# Mutating a nanobody against a DUF3006 domain-containing protein

The target was a DUF3006 domain-containing protein, of which the sequence used here may represent a single domain.

Target sequence: MLPDGTYTAIVDRIEDGIATLEVDTEDGLSALDIETAELPAEAQTADVVLEITVTDSALADVTPEPEETADRASEAQRRFDRLSKRPPQDDDT

The binding site had two parts: a set of strands in which hydrophobic side chains lay among acidic ones, and a helix near the C-terminus.

Starting nanobody: QVQLQESGGGLVQAGGSLRLSCAVSGISISRYFFYWYRQAPGKQRELVAIINPEGRTHYADSAKGRFTISRDNTKNTVYLQMDNLKPEDTAVYYCNAVRLIFDYWGQGTQVTVSS

Residues were numbered sequentially along each chain, without an antibody numbering scheme. At the start, the binder's CDR3 lay across the strands around target I10 and V49, while CDR1 and CDR2 met the helix around target R79, F80 and L83.

All structures and binding effects described here were calculated, and only experiments could confirm them. Each candidate was made from the incumbent, the best design up to that point, and compared with it. Mutations were always in the binder.

## Candidate 1: I101K

In CDR3, I101 rested against target T8, A9, I10, V49 and R72. Replacing it with lysine had a strongly negative predicted effect, and the starting design remained the incumbent. The mutant could not be placed reliably on the target. A charged amine probably suited this largely nonpolar patch poorly, especially beside the positive target R72.

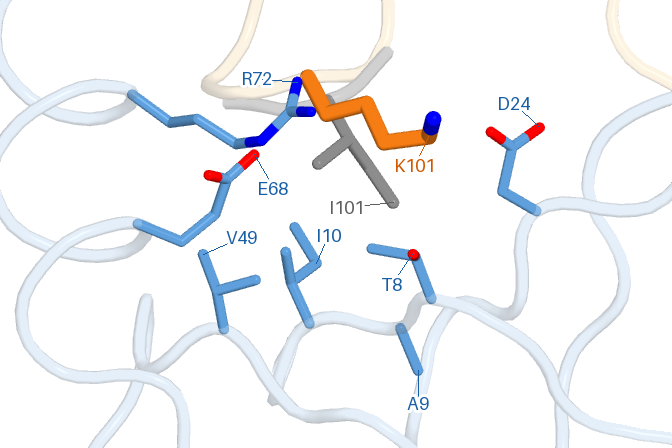
I101K near target T8, I10, V49 and R72, with the old side chain in gray, the new one in orange and target residues in blue. Only one of the repeated predictions is pictured each time, with dashes for its possible hydrogen bonds; a bond that most other predictions lack is treated as absent in the text.

## Candidate 2: V98E + L100H

Two CDR3 residues changed: V98, which grazed target R79, and L100, which sat among target I10, D47, V49, R72 and A73. Predicted binding was far weaker, and the pair was dropped. No dependable bound structure emerged. A polar histidine ring may have fitted badly where leucine had bridged strands and helix, although the new glutamate could also have contributed.

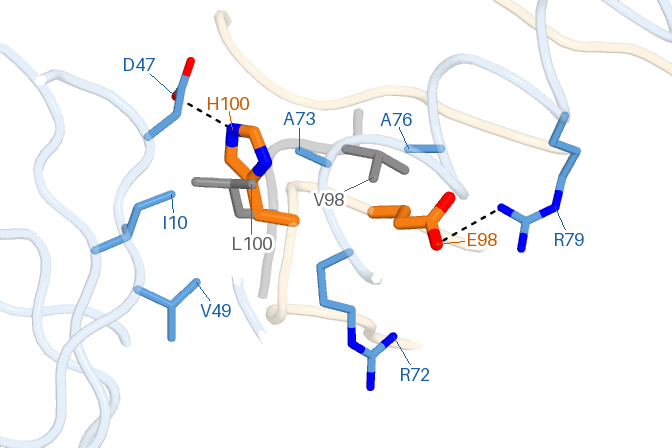
V98E + L100H with target I10, D47, V49, R72 and R79.

## Candidate 3: R99K + Y104F

Both mutations were in CDR3. R99 had contacted target I10, hydrogen-bonded to the backbone of V11 and D12, and formed salt bridges with D12 and D47; binder Y104 had only brushed target L29. Predicted binding was essentially unchanged, so the incumbent stayed.

K99 kept target I10 and paired with D12 and E22, while binder F104 remained marginal. Binder R31 gained salt bridges to target D12 and D47, and binder F102 reached target V23. The acidic patch apparently accepted more than one arrangement of positive charges, which may have offset the lost backbone bonds.

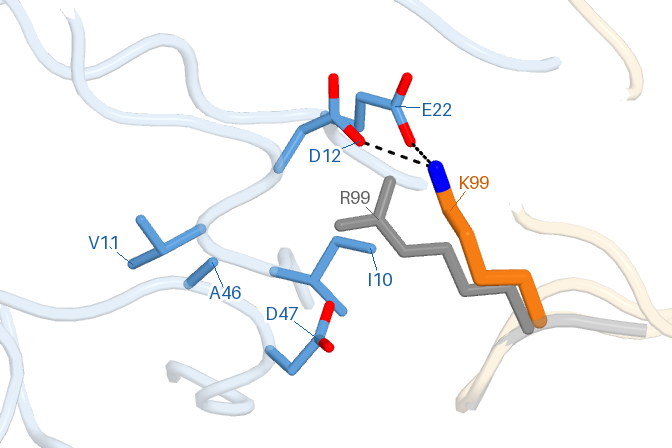
R99K beside target I10, V11, D12, E22 and D47.

## Candidate 4: Y59T + L100F

Threonine replaced Y59, a CDR2 residue in slight contact with target L83, and phenylalanine replaced L100 between the target's strands and helix. This candidate was expected to be a much weaker binder and was discarded. Its position on the target was uncertain. The extensive contacts of L100 made that mutation the likelier cause, but the pair alone could not establish this.

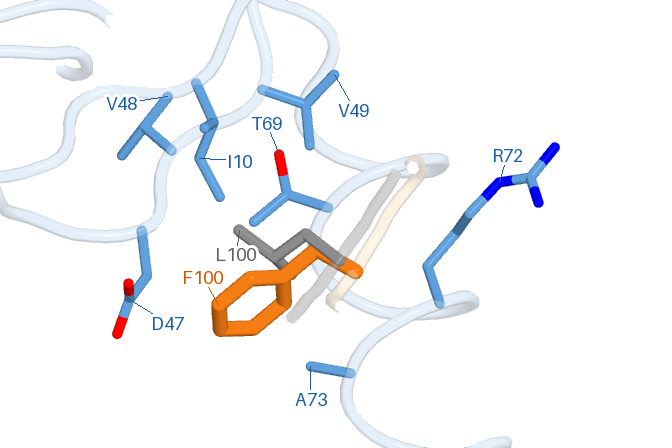
L100F among target I10, D47, V49, R72 and A73.

## Candidate 5: L100F

Here L100F was made alone, changing only the leucine that lay against target I10, V49 and their neighbours. The predicted effect was again strongly negative, with no trustworthy placement, and leucine was retained. L100F was therefore sufficient for a large loss without Y59T. Since phenylalanine is also hydrophobic, its larger, flatter shape was the probable difficulty.

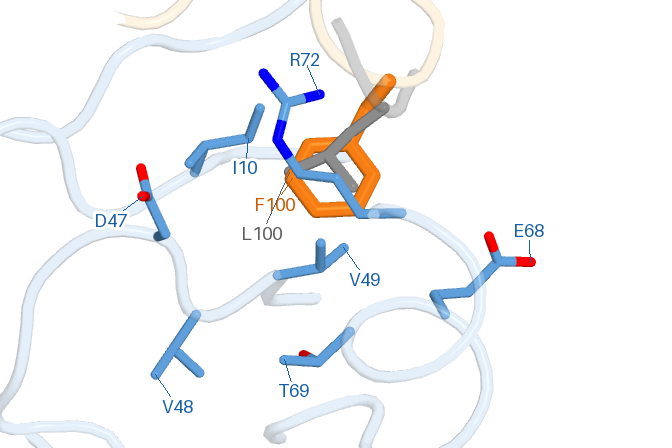
L100F with target I10, V49, T69 and R72.

## Candidate 6: S28N + I101F

S28 in CDR1 had no persistent target contact, whereas I101 in CDR3 covered the strand patch around target A9. With both mutated, predicted binding became far weaker, and neither change was kept. N28 stayed free of the target, while F101 preserved the isoleucine's partners and added target D24. These contacts did not explain the loss, though the ring may have fitted less comfortably than a branched chain.

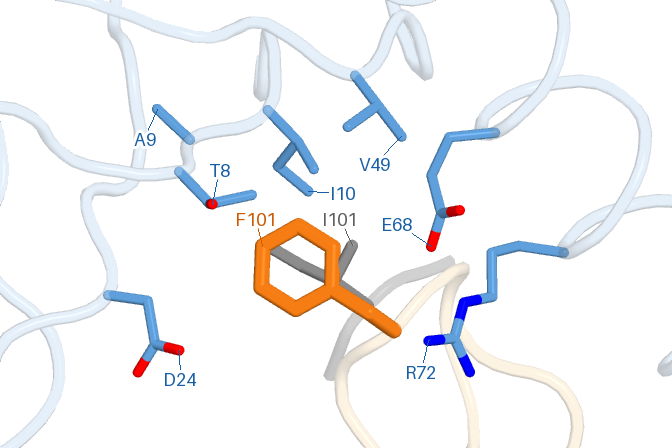
I101F against target T8, A9, I10, D24, V49 and R72.

## Candidate 7: H58N

H58 in CDR2 lay against target F80, L83 and S84 at the end of the helix. The predicted effect of asparagine here was positive, and H58N was carried forward in a new incumbent. N58 packed against target F80 alone in this model, so additional contact was not the explanation. A smaller amide, able to donate and accept hydrogen bonds, may have suited the helix end better.

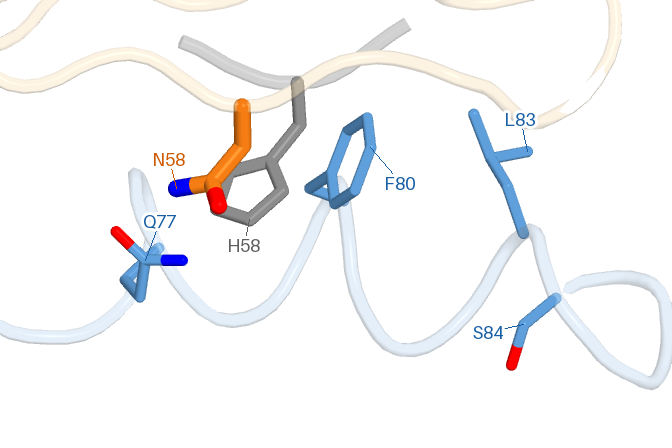
H58N near target Q77, F80, L83 and S84.

## Candidate 8: Y35D + N96H

Y35 in CDR1 had leaned on target A76 and R79, and N96 in CDR3 had hydrogen-bonded to the same arginine. The double mutant was expected to be a stronger binder and became the incumbent.

D35 formed a salt bridge with target R79, which binder H96 only skimmed. Binder F33 and N52 also recovered the packing against target F80 seen in the starting design. Charge pairing was a plausible reason, as was easier seating against the helix once the bulky tyrosine had gone, but the two mutations were not tested separately.

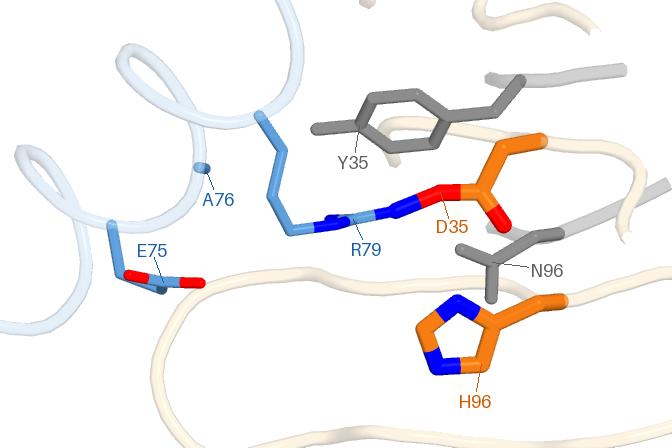
Y35D + N96H beside target E75, A76 and R79.

## Candidate 9: F33W + D35N

Within CDR1, tryptophan replaced F33, which contacted target A76 and F80, and a neutral amide replaced D35, the salt-bridge partner of target R79. Predicted binding was stronger. Both mutations joined H58N and N96H in the incumbent.

W33 spanned target A76, Q77 and F80. N35 kept only a light touch on target R79, and binder N52 lost its packing against target F80. The broader indole may have covered the helix more effectively, although neither mutation could take sole credit. In this combination, the salt bridge was dispensable.

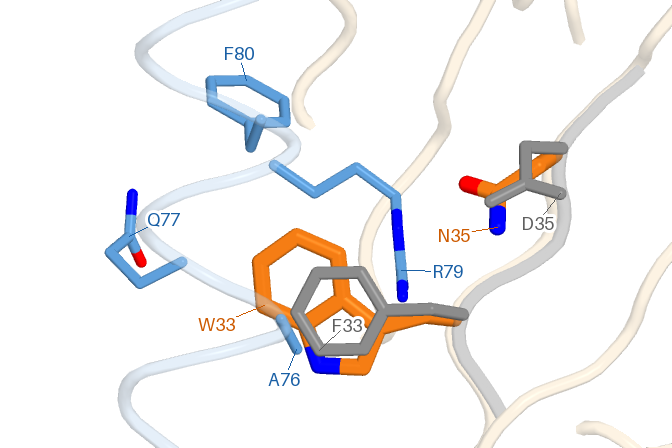
F33W + D35N along target A76, Q77, R79 and F80.

## Candidate 10: L100A

In the incumbent, L100 of CDR3 nestled against target I10, D47, V49 and R72. Trimming it to alanine made predicted binding weaker, so leucine stayed. A100 scarcely reached target I10, D47 and R72, and binder R99 lost a salt bridge with target E22. Alanine probably underfilled the space that phenylalanine had seemed to crowd.

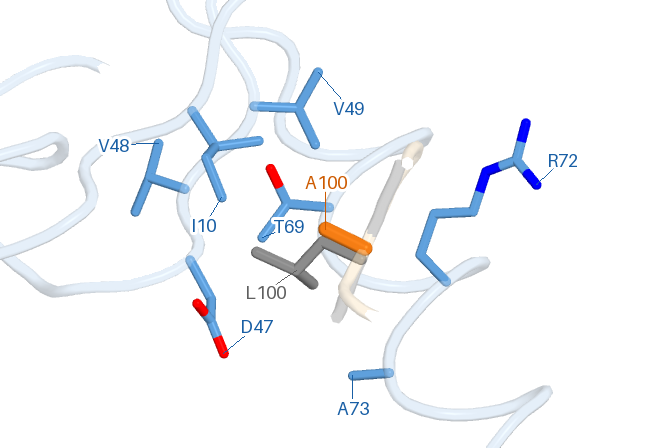
L100A among target I10, D47, V49 and R72.

## Candidate 11: G26W + L100R

This candidate put tryptophan at G26, a CDR1 residue that just met target L29, and arginine at L100, beside target I10, V49 and R72. The predicted effect was strongly negative, and the incumbent stood. No reliable complex was obtained. Burying a long, charged side chain was a likely problem, though losing glycine's flexibility could also have disturbed CDR1.

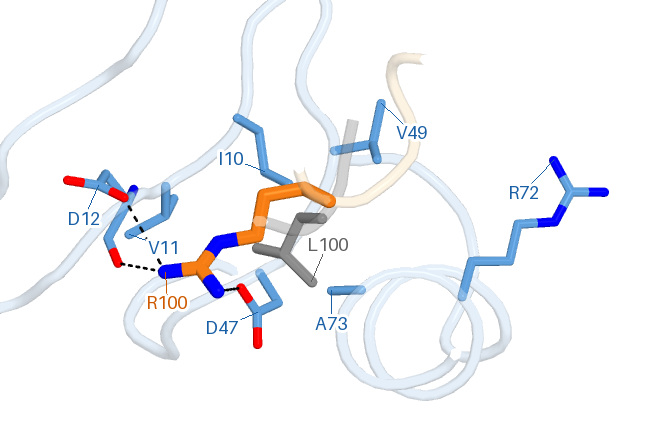
L100R near target I10, D12, D47, V49 and R72.

## Candidate 12: Y59F

Y59F removed the hydroxyl from a CDR2 residue at the fringe of target L83 and S84. Predicted binding stayed about the same, and the mutation was not adopted. F59 made the same glancing contacts, suggesting that the hydroxyl had contributed little.

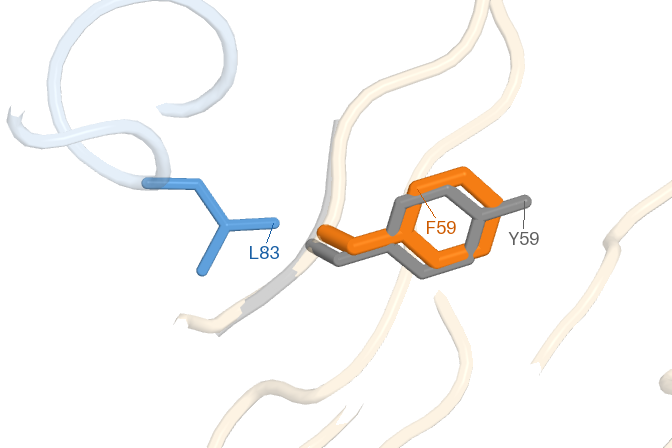
Y59F beside target L83.

## Candidate 13: L100R

Arginine replaced L100 in its seat among target I10, D47, V49 and R72, this time with binder G26 intact. The result was expected to be a far weaker binder and was set aside. Its bound arrangement was unresolved, but the loss did not require G26W. The nearby acid, target D47, apparently could not compensate for placing a large cation beside hydrophobic residues and target R72.

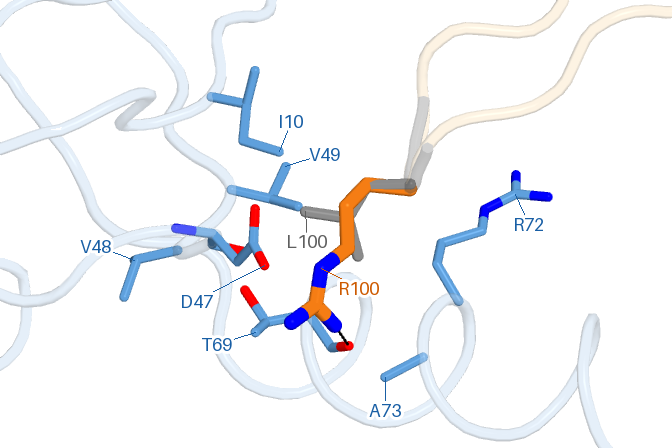
L100R with target I10, D47, V49, T69 and R72.

## Candidate 14: Y32F + Y104N

Two peripheral tyrosines changed: Y32 in CDR1, which brushed target E22, and Y104 in CDR3, which brushed target L29. Together the mutations had a negative predicted effect and were dropped.

Neither new residue held a steady target contact. Binder I27 gained contact with target E22, and binder R31 a salt bridge to target D47. However, binder R99 lost its bridge to target E22, and binder F102 its contact with target D24. One or both tyrosines may have helped position the neighbouring loops.

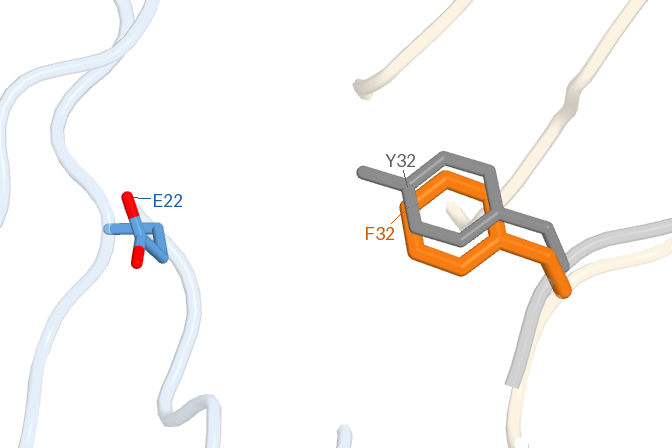
Y32F beside target E22.

## Candidate 15: Y59N

Asparagine replaced the whole aromatic side chain of Y59 in CDR2, which lightly touched target L83 and S84. The predicted effect was neutral, leaving the incumbent in place. N59 retained only a faint contact with target L83, so the ring also seemed to matter little.

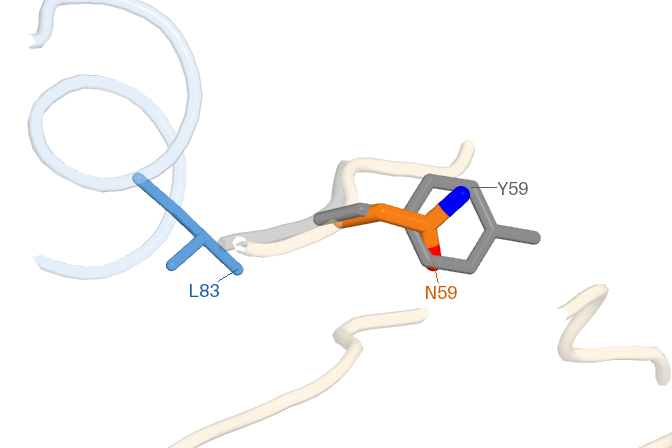
Y59N beside target L83.

## Candidate 16: R56Q

R56 in CDR2 made only passing contact with target F80. Exchanging it for glutamine left predicted binding much as it had been, and arginine was kept. Q56 settled more closely against target F80, but this added packing brought no evident benefit.

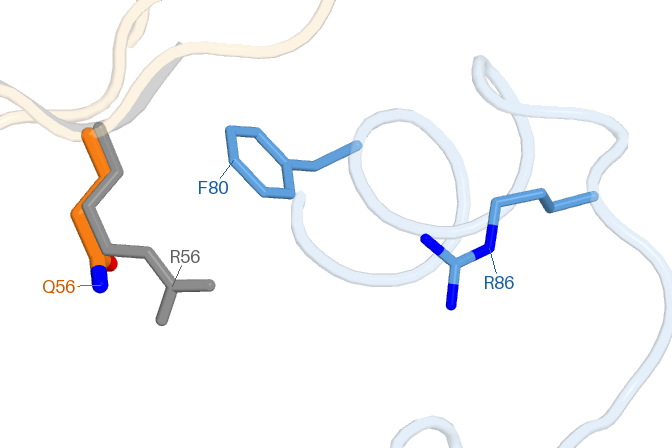
R56Q near target F80 and R86.

## Candidate 17: I50L + Y59W

In CDR2, I50 pressed against target R79, F80 and L83, while binder Y59 skirted target L83 and S84. With leucine and tryptophan in their places, the candidate was expected to be a weaker binder and was not retained. L50 kept the same partners, and W59 just reached target L83. The contacts offered no clear explanation; altered branching at position 50 or added bulk at 59 could have been responsible.

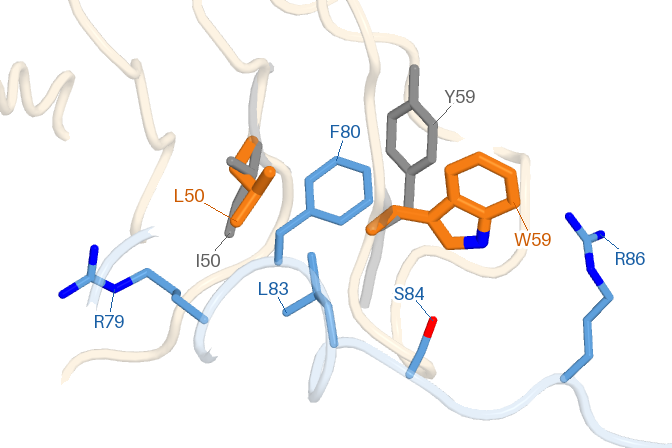
I50L + Y59W with target R79, F80, L83 and S84.

## Candidate 18: I101W + F102R

These adjacent CDR3 residues covered much of the strand surface: I101 met target T8, A9, I10 and V49, and binder F102 met target I10, E22, V23, D24 and L29. Predicted binding was far weaker after the two mutations, and the incumbent held.

W101 kept the old partners, reached target R72 and hydrogen-bonded to target D24. R102 still touched target I10, E22 and L29, formed salt bridges with E22 and D24, and bonded to the E22 backbone, but lost V23. Binder R31 gained a salt bridge to target D47. The new polar contacts did not account for the outcome; perhaps they failed to repay the cost of crowding at position 101 or of stripping water from charged groups.

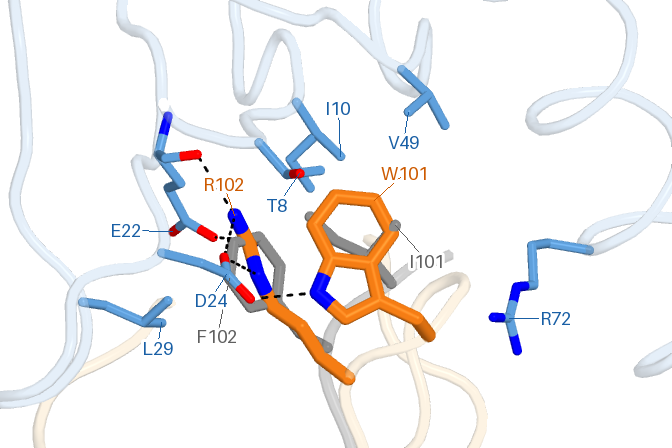
I101W + F102R over target T8, I10, E22, D24, L29 and V49.

## The final design

The best design overall was candidate 9, which carried F33W + Y35N + H58N + N96H relative to the start. It was expected to be a much stronger binder than the starting nanobody, and its interface was modelled with confidence. In that model, binder N58 contacted target F80 and L83 and hydrogen-bonded to the F80 backbone.

Final sequence: QVQLQESGGGLVQAGGSLRLSCAVSGISISRYWFNWYRQAPGKQRELVAIINPEGRTNYADSAKGRFTISRDNTKNTVYLQMDNLKPEDTAVYYCHAVRLIFDYWGQGTQVTVSS

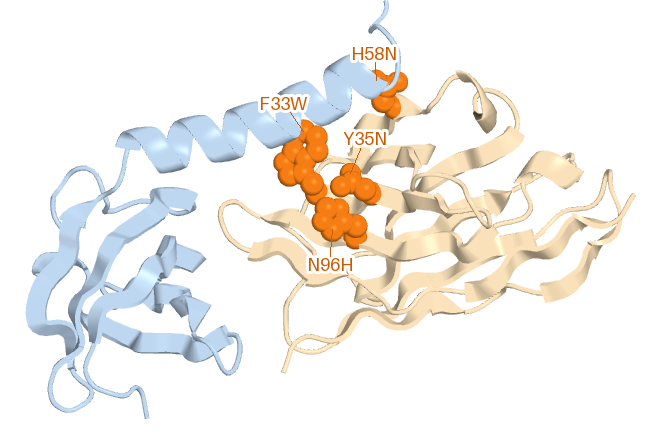
The whole final complex, with the target in pale blue, the binder in pale orange and side chains that differ from the start as orange spheres.

## What this target wanted from a binder

On the strands, the predictions favored a positive residue followed by closely fitting hydrophobic ones. Binder R99 engaged target D12, E22 and D47, and lysine was tolerated there in a double mutant. Position 100 preferred leucine to the smaller, aromatic and charged replacements tried. Binder I101 and F102 covered the surface around target I10, although the evidence for keeping F102 came only from its contacts and a paired mutation. From the framework, V2 rested on target L29.

On the helix, where all the predicted gains arose, the favored combination was a broad aromatic at binder position 33, small amides at 35 and 58, and histidine at 96, with aliphatic L47 and I50 against target R79 and L83. Only H58N was shown to help on its own. Binder positions 56 and 59 were indifferent to the single mutations tried.

The predictions argued against positive charge or extra bulk at binder positions 100 and 101, and against assuming that lightly contacting residues were always free to change. Throughout, a side chain's fit appeared to matter more than the addition of contacts or salt bridges.